The starting design is an antibody Fv that lies against a largely helical face of the regulatory protein RecX from Gallaecimonas kandeliae. Structures and outcomes alike are computed, and every statement about binding derives from a predicted score for the interface.

Target sequence: MLAQGWLDHYRYAESAVRRLLHKGYGPLRIQAELGQKGIPGPVGKAALEEAAPDWLEQAQNAYNRRFRDAAIQDKNDWAKRARYLASRGFEPAQIRAVLAKADRP

Starting design: VH: QVQLVQSGAEVRKPGASTKVSCKASGYSFIIQSSHWVRQAPGQGLEWMGIIILELDLQTYAQKLQGRVTMTRDTSTSTVYMELSSLRSEDTAVYYCARKPRGKYYVPTAFGYWGQGTLVTVSS VL: QSVLTQPSSVSGTPGQRVTISCSGSSSNIGAYEVNWYQQLPGTAPKLLIYGNSNRPSGVPDRFSGSKSGTSASLAISGLQSEDEADYYCAASDGSVTSLVFGGGTKLTVL

Modelled complex:
Amino acid sequence: MLAQGWLDHYRYAESAVRRLLHKGYGPLRIQAELGQKGIPGPVGKAALEEAAPDWLEQAQNAYNRRFRDAAIQDKNDWAKRARYLASRGFEPAQIRAVLAKADRP
Amino acid sequence: QVQLVQSGAEVRKPGASTKVSCKASGYSFIIQSSHWVRQAPGQGLEWMGIIILELDLQTYAQKLQGRVTMTRDTSTSTVYMELSSLRSEDTAVYYCARKPRGKYYVPTAFGYWGQGTLVTVSS
Amino acid sequence: QSVLTQPSSVSGTPGQRVTISCSGSSSNIGAYEVNWYQQLPGTAPKLLIYGNSNRPSGVPDRFSGSKSGTSASLAISGLQSEDEADYYCAASDGSVTSLVFGGGTKLTVL
Repeated sequence: MLAQGWLDHYRYAESAVRRLLHKGYGPLRIQAELGQKGIPGPVGKAALEEAAPDWLEQAQNAYNRRFRDAAIQDKNDWAKRARYLASRGFEPAQIRAVLAKADRP
Repeated sequence: QVQLVQSGAEVRKPGASTKVSCKASGYSFIIQSSHWVRQAPGQGLEWMGIIILELDLQTYAQKLQGRVTMTRDTSTSTVYMELSSLRSEDTAVYYCARKPRGKYYVPTAFGYWGQGTLVTVSS
Repeated sequence: QSVLTQPSSVSGTPGQRVTISCSGSSSNIGAYEVNWYQQLPGTAPKLLIYGNSNRPSGVPDRFSGSKSGTSASLAISGLQSEDEADYYCAASDGSVTSLVFGGGTKLTVL
């Protein structure tokens, strides 16, 4: 096993996870970016699990940053907001939970 | 609740080795990294190293490189720290420490500490 | 020699505000969050402040932390006799898998 290479990957992955979380990204986007950088799957998983983010809170914060308190106007606006959160890398269940809360009267 | 329970106090001669254990309970052992920190009598805290349990990877403080080894036993949820070629200045209380999980991830925020293990090196 | 520099001791009287400094470099405090530990005599350290300024559950709000550049500060307002302890700052240094502690500060409550 190339232990030093995986340790260097872990250092990179942990640093990248912290940075990407700060930018408001979701789990799918972060995993994709680690994969594009050649981070072994187990290393990326370990770094992300070490961070253990609250994904619903992360998604809610990304939503609030972009849309603030603006009411969802119609089905097209709902779909637009869903696509935004998907582009940030959030999973469908996370997106639905955030939009359900925002769509309450 | 997370608990870290360490092995008991030891007395060793110079040149010998010591191996301190730290048994974790209360959440998944393998996911979080484990650190070791020591404190000589009347002195400050000194970081010794980290084991990334899920990957079984370690790195150590430069001044201890070559004398310290950290290992794990997943079947007993236990981390070990072994220090070889002991000297009198290695007399210290040895702590295992772990980071809490949470939304405020911080690499060095040790929320969980073992009770400490006194290792005395005397001739 | 500590990589992070703290005063060896500070003192105050009950009710006063005291601060404990922690000076580092661009490879540690300048790049990573600072944590603070309180150590009462004969006990393991206890996490007091994490992520520069956050308090874990159970830590009174009279403890506060801040960071500016390569330096950090712990402030204790409304000083109480039970605050008499050793205080340590800590941060990653050079990588997330490497850690340094300050030399520690003994707080005496007069």

Numbering is sequential along each chain. Heavy-chain CDR-H2 covers a hydrophobic patch around target Trp6, Tyr10, Val43 and Ala46, while CDR-H1 meets target Glu49 and Glu50. CDR-H3 reaches from target Arg18 to Glu57, and the light chain touches target Arg11, Glu14 and Arg18. Each step mutates the parent, the best design so far, and is compared with it.

The first step combines heavy-chain Gly102→Leu, Tyr105→Met and Pro107→Glu, and scores below the parent. Tyr105 hydrogen-bonds to target Glu14 and packs against Glu14, Arg18, Glu50 and Ala51, whereas methionine only grazes the last two. Leu102 adds little, and a new salt bridge from Glu107 to target Arg18 apparently cannot make up for the missing ring.

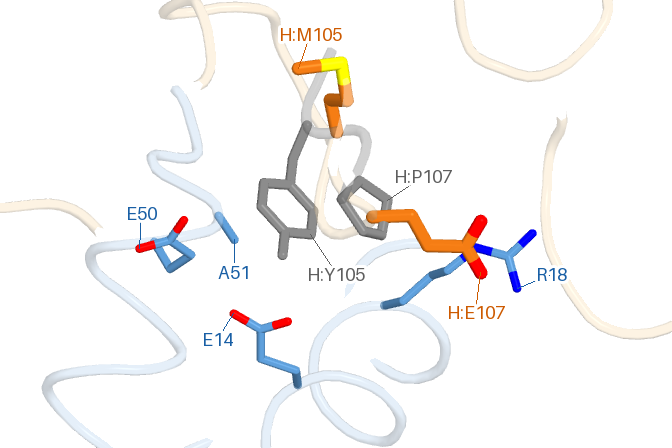
Heavy-chain Tyr105→Met and Pro107→Glu near target Glu14, Arg18, Glu50 and Ala51, with old side chains gray, new ones orange and target residues blue. The close-ups each come from a single predicted structure, whose polar contacts are dashed; the text goes by what most predictions agree on, which may be fewer bonds.

Heavy-chain Ser33→His with light-chain Glu33→Trp is predicted to impair binding severely. Histidine still hydrogen-bonds to target Glu50 but lacks the backbone bond that serine makes. Tryptophan packs on target Arg18 where glutamate forms a salt bridge, and heavy-chain Tyr105 loses its bond to target Glu14. Both positions may suit their smaller polar residues better.

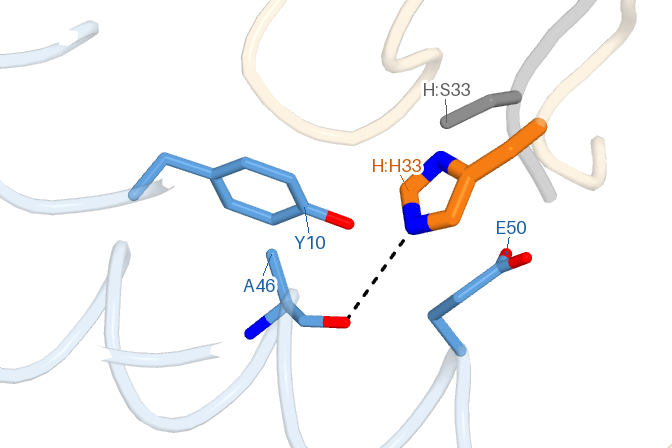
Heavy-chain Ser33→His beside target Tyr10, Ala46 and Glu50.

For heavy-chain Pro107→Arg with light-chain Glu33→Asp and Leu99→Val, the predicted effect is negative. The pose shifts, and Arg107 leaves target Arg18 to bond with the Ala52 backbone and pair with Glu57. The shorter Asp33 loses the salt bridge to target Arg18, heavy-chain Tyr105 gives up several contacts, and position 99 stays clear of the target. The losses around Arg18 seem to outweigh the gains.

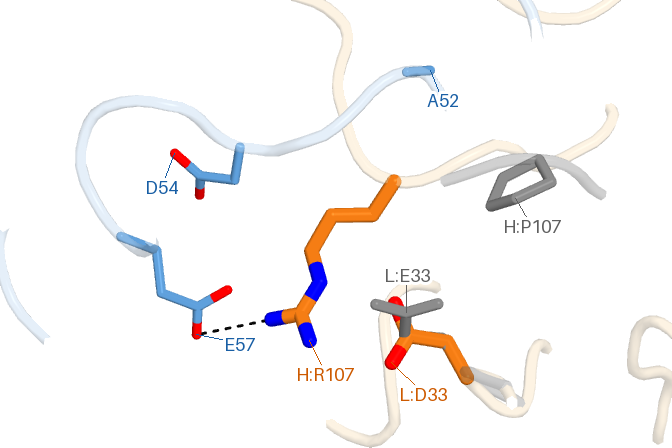
Heavy-chain Pro107→Arg and light-chain Glu33→Asp with target Ala52, Asp54 and Glu57, the old binder laid onto the new pose.

Heavy-chain Val106→Asn with light-chain Leu99→Val is predicted to improve binding, and both are carried forward. Asn106 only brushes target Arg18, and Val99 makes no lasting contact, but CDR-H3 changes partners. Heavy-chain Lys99 and Gly102 gain hydrogen bonds to the backbone of target Glu50 and Ala51, respectively, and Lys103 bonds to Gln58, while salt bridges to target Glu50 and Glu57 disappear. The benefit is plausibly a better-seated loop, though neither mutation can be credited alone.

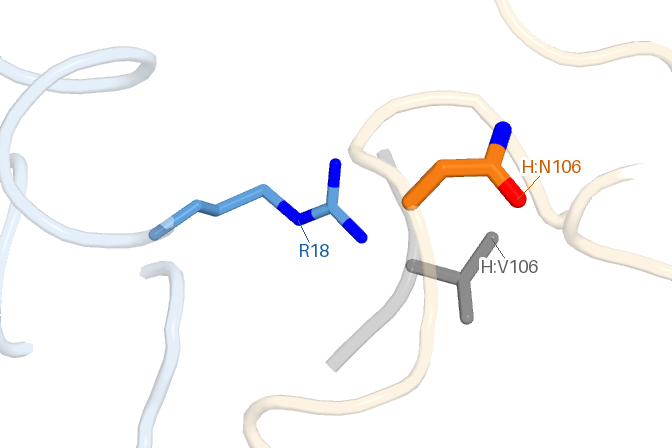
Heavy-chain Val106→Asn next to target Arg18.

With heavy-chain Ile31→Phe, Leu57→Arg and Arg101→Asn, the design falls far below this new parent by the score. It takes a different pose, in which the three positions lose their respective holds on target Glu49, on Ala3 and Trp6, and on Ala52. Arginine is a poor chemical match for the nonpolar site of Leu57, but so broad a change obscures the cause.

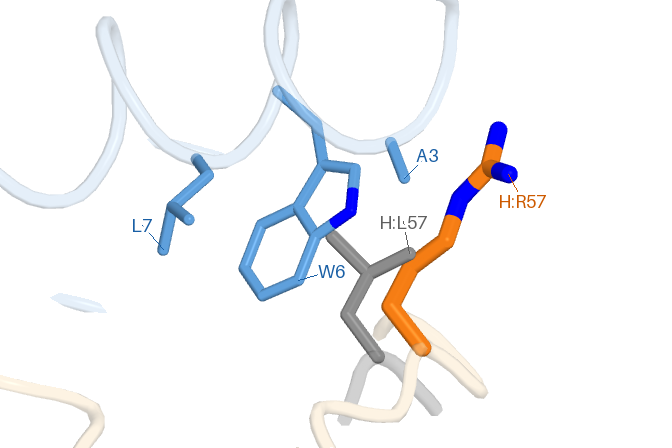
Heavy-chain Leu57→Arg with target Ala3, Trp6 and Leu7.

Light-chain Asp93→Tyr and Val96→Ile are together predicted to weaken binding. Position 93 has no steady contact in either form. Ile96 keeps target Arg11 but trades Glu14 for Ser15, and neighbouring Thr97 comes off target Tyr10. Heavy-chain Lys99 gains salt bridges, while its bond to the target backbone and that of Lys103 to target Gln58 are lost. Even a slightly larger side chain may disturb the fit here.

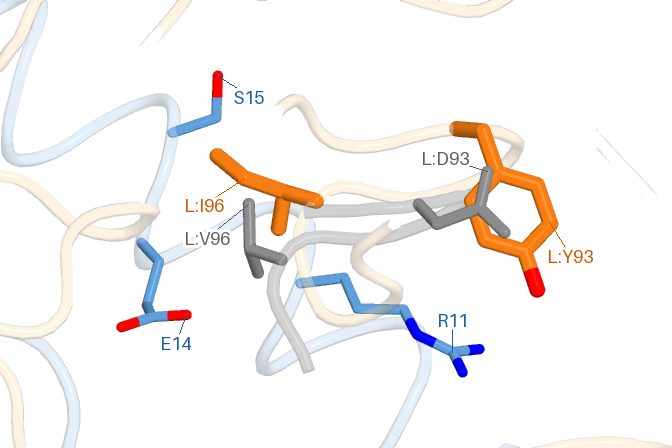
Light-chain Val96→Ile and Asp93→Tyr with target Arg11, Glu14 and Ser15.

The next step, heavy-chain Glu54→Asp and Leu55→Ile with light-chain Val96→Trp, is inferior by the score. Ile55 preserves the hydrophobic contacts of leucine. Asp54 keeps the salt bridge to target Lys45, but stops packing on Ala46 and lies near the like-charged Glu49. In a shifted pose, Trp96 spreads over target Glu14, Arg18, Glu50 and Ala51, possibly displacing CDR-H3, which loses contacts with Ala51, Ala52 and Gln58.

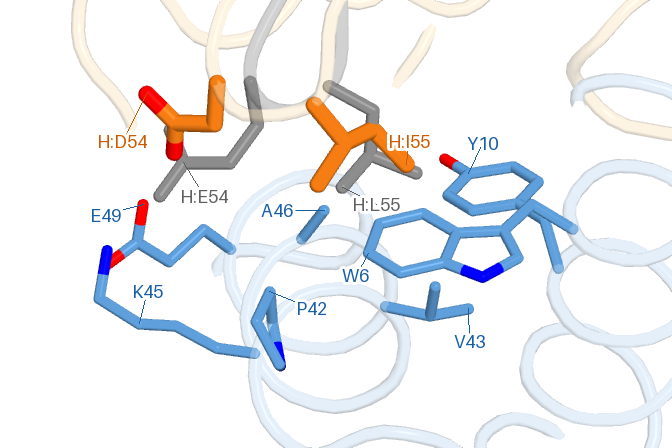
Heavy-chain Leu55→Ile and Glu54→Asp among target Trp6, Tyr10, Pro42, Val43, Lys45, Ala46 and Glu49.

Heavy-chain Leu57→Lys and Gly102→Leu, joined by light-chain Val96→Ile, have a strongly negative predicted effect. The pose moves, Lys57 retains target Trp6 but not Ala3, and Ile96 lets go of target Arg11. Leu102 makes neither of the backbone bonds that glycine forms with target Ala51 and Ala52. Lacking a side chain, glycine probably allows a close approach that leucine hinders.

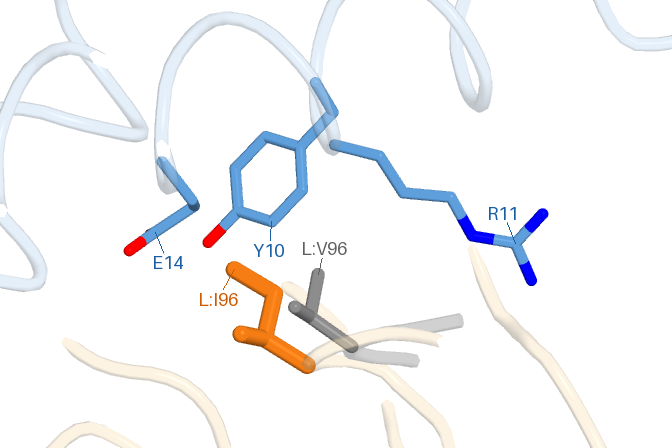
Light-chain Val96→Ile beside target Tyr10, Arg11 and Glu14.

Heavy-chain Tyr104→Trp and Tyr105→Thr score far below the parent. In this parent both tyrosines merely skim target Arg18, and their replacements touch the target just as lightly, so direct contacts explain little. However, heavy-chain Gly102, Lys103 and Pro107 lose contacts with target Ala51, Gln58 and Glu14, respectively, suggesting that one or both tyrosines help shape the loop.

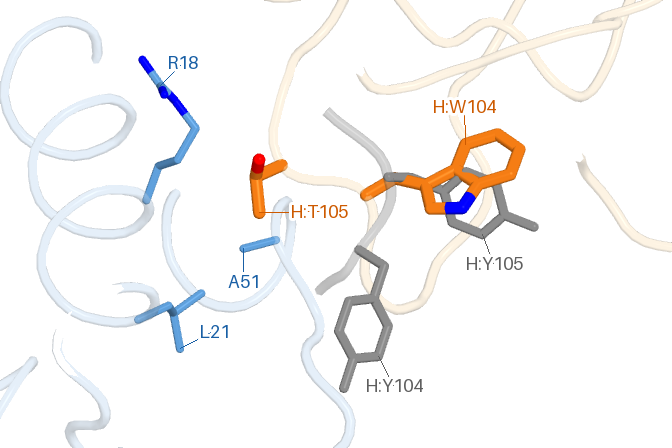
Heavy-chain Tyr104→Trp and Tyr105→Thr with target Arg18, Leu21 and Ala51, the old binder laid onto the new pose.

Combining heavy-chain Arg101→Leu with the reversion Asn106→Val is predicted to weaken binding greatly. Leucine packs on target Ala52 as arginine does, and Val106 loses only a faint touch on target Arg18. Yet the same contacts of Gly102, Lys103 and Pro107 vanish. This fits a role for Asn106 in arranging CDR-H3, although the change at 101 could equally be responsible.

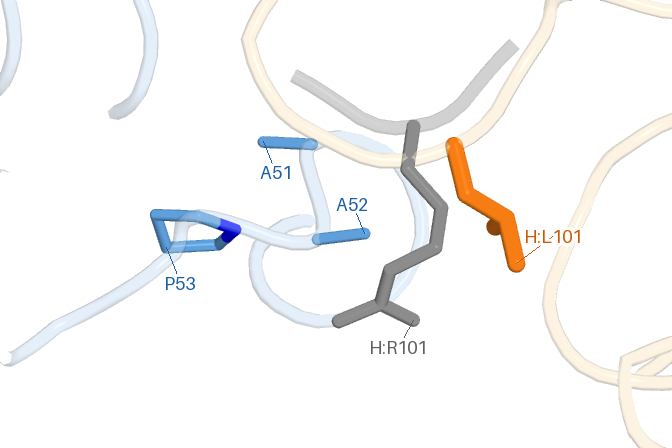
Heavy-chain Arg101→Leu near target Ala51, Ala52 and Pro53.

Heavy-chain Ile52→Leu with Arg101→Pro is markedly inferior by the score. Leu52 still rests on target Tyr10, Pro101 hardly reaches target Ala52, and heavy-chain Thr59 gains a hydrogen bond to target Arg11. These small changes do not account for so large a drop; proline may constrain the loop unfavorably.

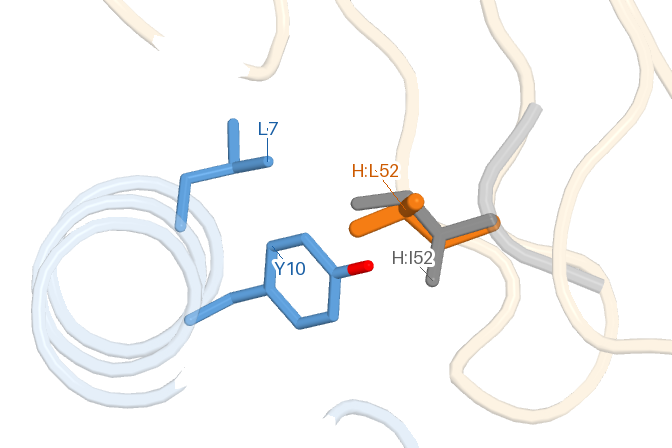
Heavy-chain Ile52→Leu beside target Leu7 and Tyr10.

The predicted effect of heavy-chain Tyr27→Ile with light-chain Val96→Trp is sharply negative. This time tryptophan packs only on target Glu14, giving up valine's contact with Arg11, and heavy-chain Gly102 loses its bond to target Ala51. Bulk at 96 again looks unhelpful, but Tyr27, although clear of the target, may also support CDR-H1.

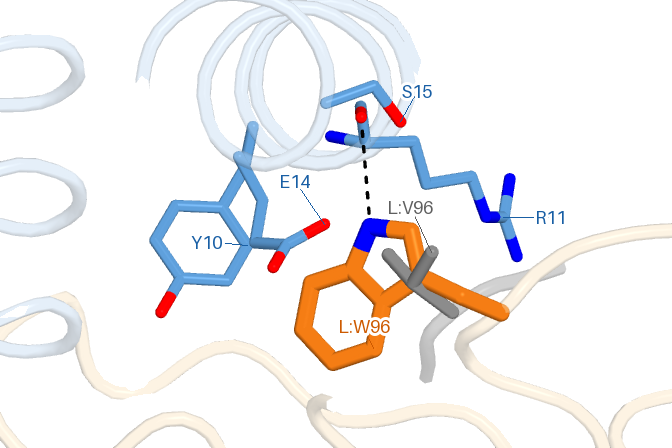
Light-chain Val96→Trp with target Tyr10, Arg11, Glu14 and Ser15.

Heavy-chain Glu54→Gln and Leu57→Glu with light-chain Ser95→Thr are predicted to impair binding. Gln54 exchanges the salt bridge to target Lys45 for a hydrogen bond to the Ala46 backbone, and Thr95 lacks serine's hydrogen bond to target Arg11. Glu57 leaves target Ala3 and scarcely meets Trp6, while heavy-chain Leu55 slips off target Pro42. A charge at 57 again appears ill suited to the hydrophobic patch.

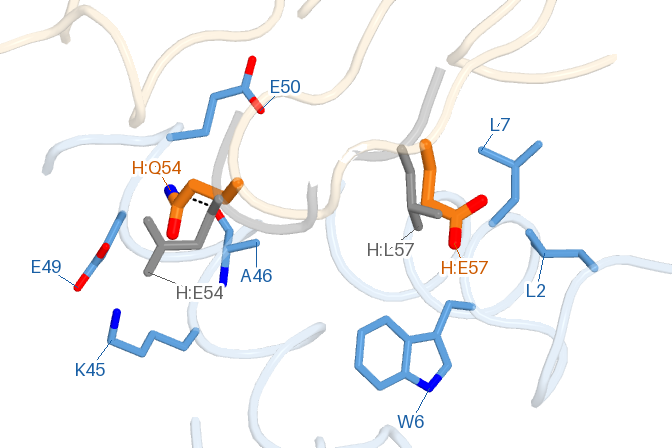
Heavy-chain Glu54→Gln and Leu57→Glu with target Trp6, Leu7, Lys45, Ala46 and Glu49.

Heavy-chain Ile31→Ser and Glu54→Ala with light-chain Ser95→Asp score above the parent, and all three are kept. Ser31 replaces packing on target Glu49 with a backbone-to-backbone hydrogen bond to Glu50. Ala54 gives up the salt bridge to target Lys45 but still packs on Ala46, and removes a negative charge from the vicinity of Glu49. Asp95 turns a hydrogen bond with target Arg11 into a salt bridge. Each could contribute, and their shares cannot be separated.

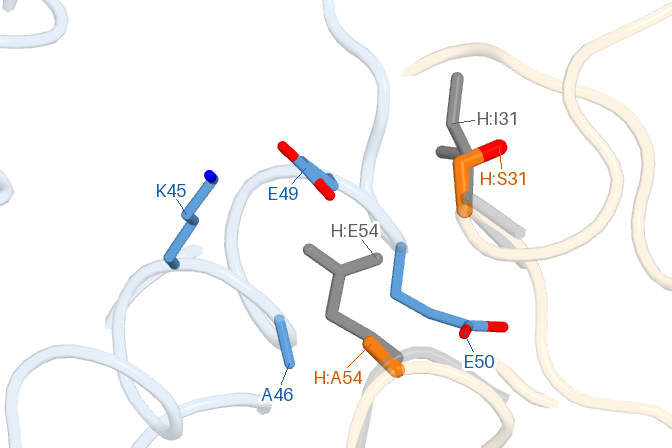
Heavy-chain Glu54→Ala and Ile31→Ser near target Lys45, Ala46, Glu49 and Glu50.

Against this parent, heavy-chain Gln32→Asn with Ile52→Phe is predicted to impair binding heavily. Gln32 hydrogen-bonds to the backbone of target Glu49 and Glu50, and Ile52 packs on target Tyr10. The mutant cannot be placed reliably, so its contacts are unknown. Asparagine may be too short, or phenylalanine too bulky.

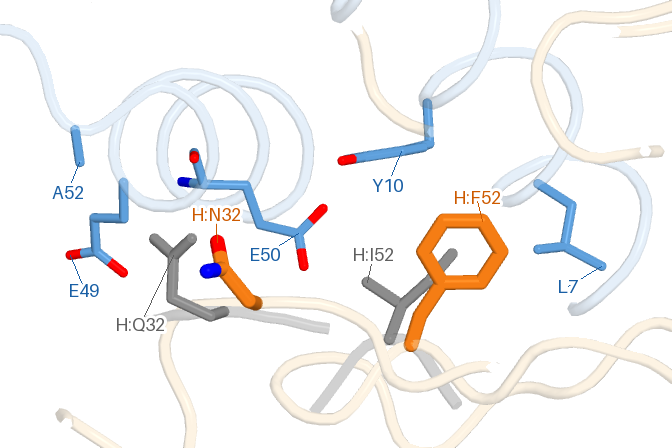
Heavy-chain Gln32→Asn and Ile52→Phe with target Leu7, Tyr10, Glu49, Glu50 and Ala52.

Heavy-chain Ser31→His and Ser33→Arg yield a design that is inferior by the score. His31 bonds to target Glu49, and Arg33 packs on target Tyr10 and Glu50 and forms a salt bridge with Glu14. In exchange, the hydrogen bonds from both serines to target Glu50 are lost, as are the bonds from heavy-chain Gln32 to the target backbone. The larger side chains probably hold CDR-H1 too far out.

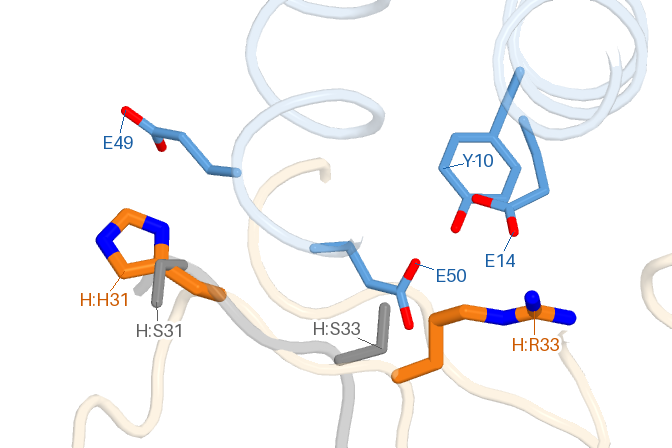
Heavy-chain Ser33→Arg and Ser31→His with target Tyr10, Glu14, Glu49 and Glu50.

The best design overall carries heavy-chain Ile31→Ser, Glu54→Ala and Val106→Asn with light-chain Ser95→Asp and Leu99→Val. It scores far above the start, and its interface is predicted with confidence.

Final design: VH: QVQLVQSGAEVRKPGASTKVSCKASGYSFISQSSHWVRQAPGQGLEWMGIIILALDLQTYAQKLQGRVTMTRDTSTSTVYMELSSLRSEDTAVYYCARKPRGKYYNPTAFGYWGQGTLVTVSS VL: QSVLTQPSSVSGTPGQRVTISCSGSSSNIGAYEVNWYQQLPGTAPKLLIYGNSNRPSGVPDRFSGSKSGTSASLAISGLQSEDEADYYCAASDGDVTSVVFGGGTKLTVL

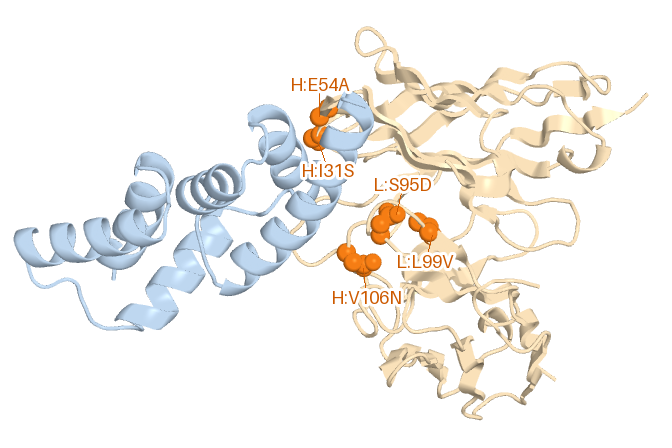
The final complex, with the target pale blue, the binder pale orange and side chains that differ from the start as orange spheres.

For this target, the predictions favor close hydrogen bonding along the stretch from Glu49 to Ala52. In the heavy chain, this comes from small serines at 31 and 33, the reach of Gln32, and Lys99 and Gly102 in a CDR-H3 that retains Arg101, both tyrosines and Asn106, with Lys103 extending to target Gln58. The patch around target Trp6, Tyr10 and Ala46 is best served by aliphatic residues, namely heavy-chain Ile52, Ala54, Leu55 and Leu57. In the light chain, the favored arrangement places acidic Asp95 and Glu33 against target Arg11 and Arg18, respectively, with compact Val96 and Thr97 beside Arg11.

Because mutations come in groups, these preferences remain inferences. They argue against a charge at heavy-chain 57, against bulk at heavy-chain 31, 33 and 102 or light-chain 96, and against gaining a salt bridge at the expense of hydrogen bonds to the target backbone.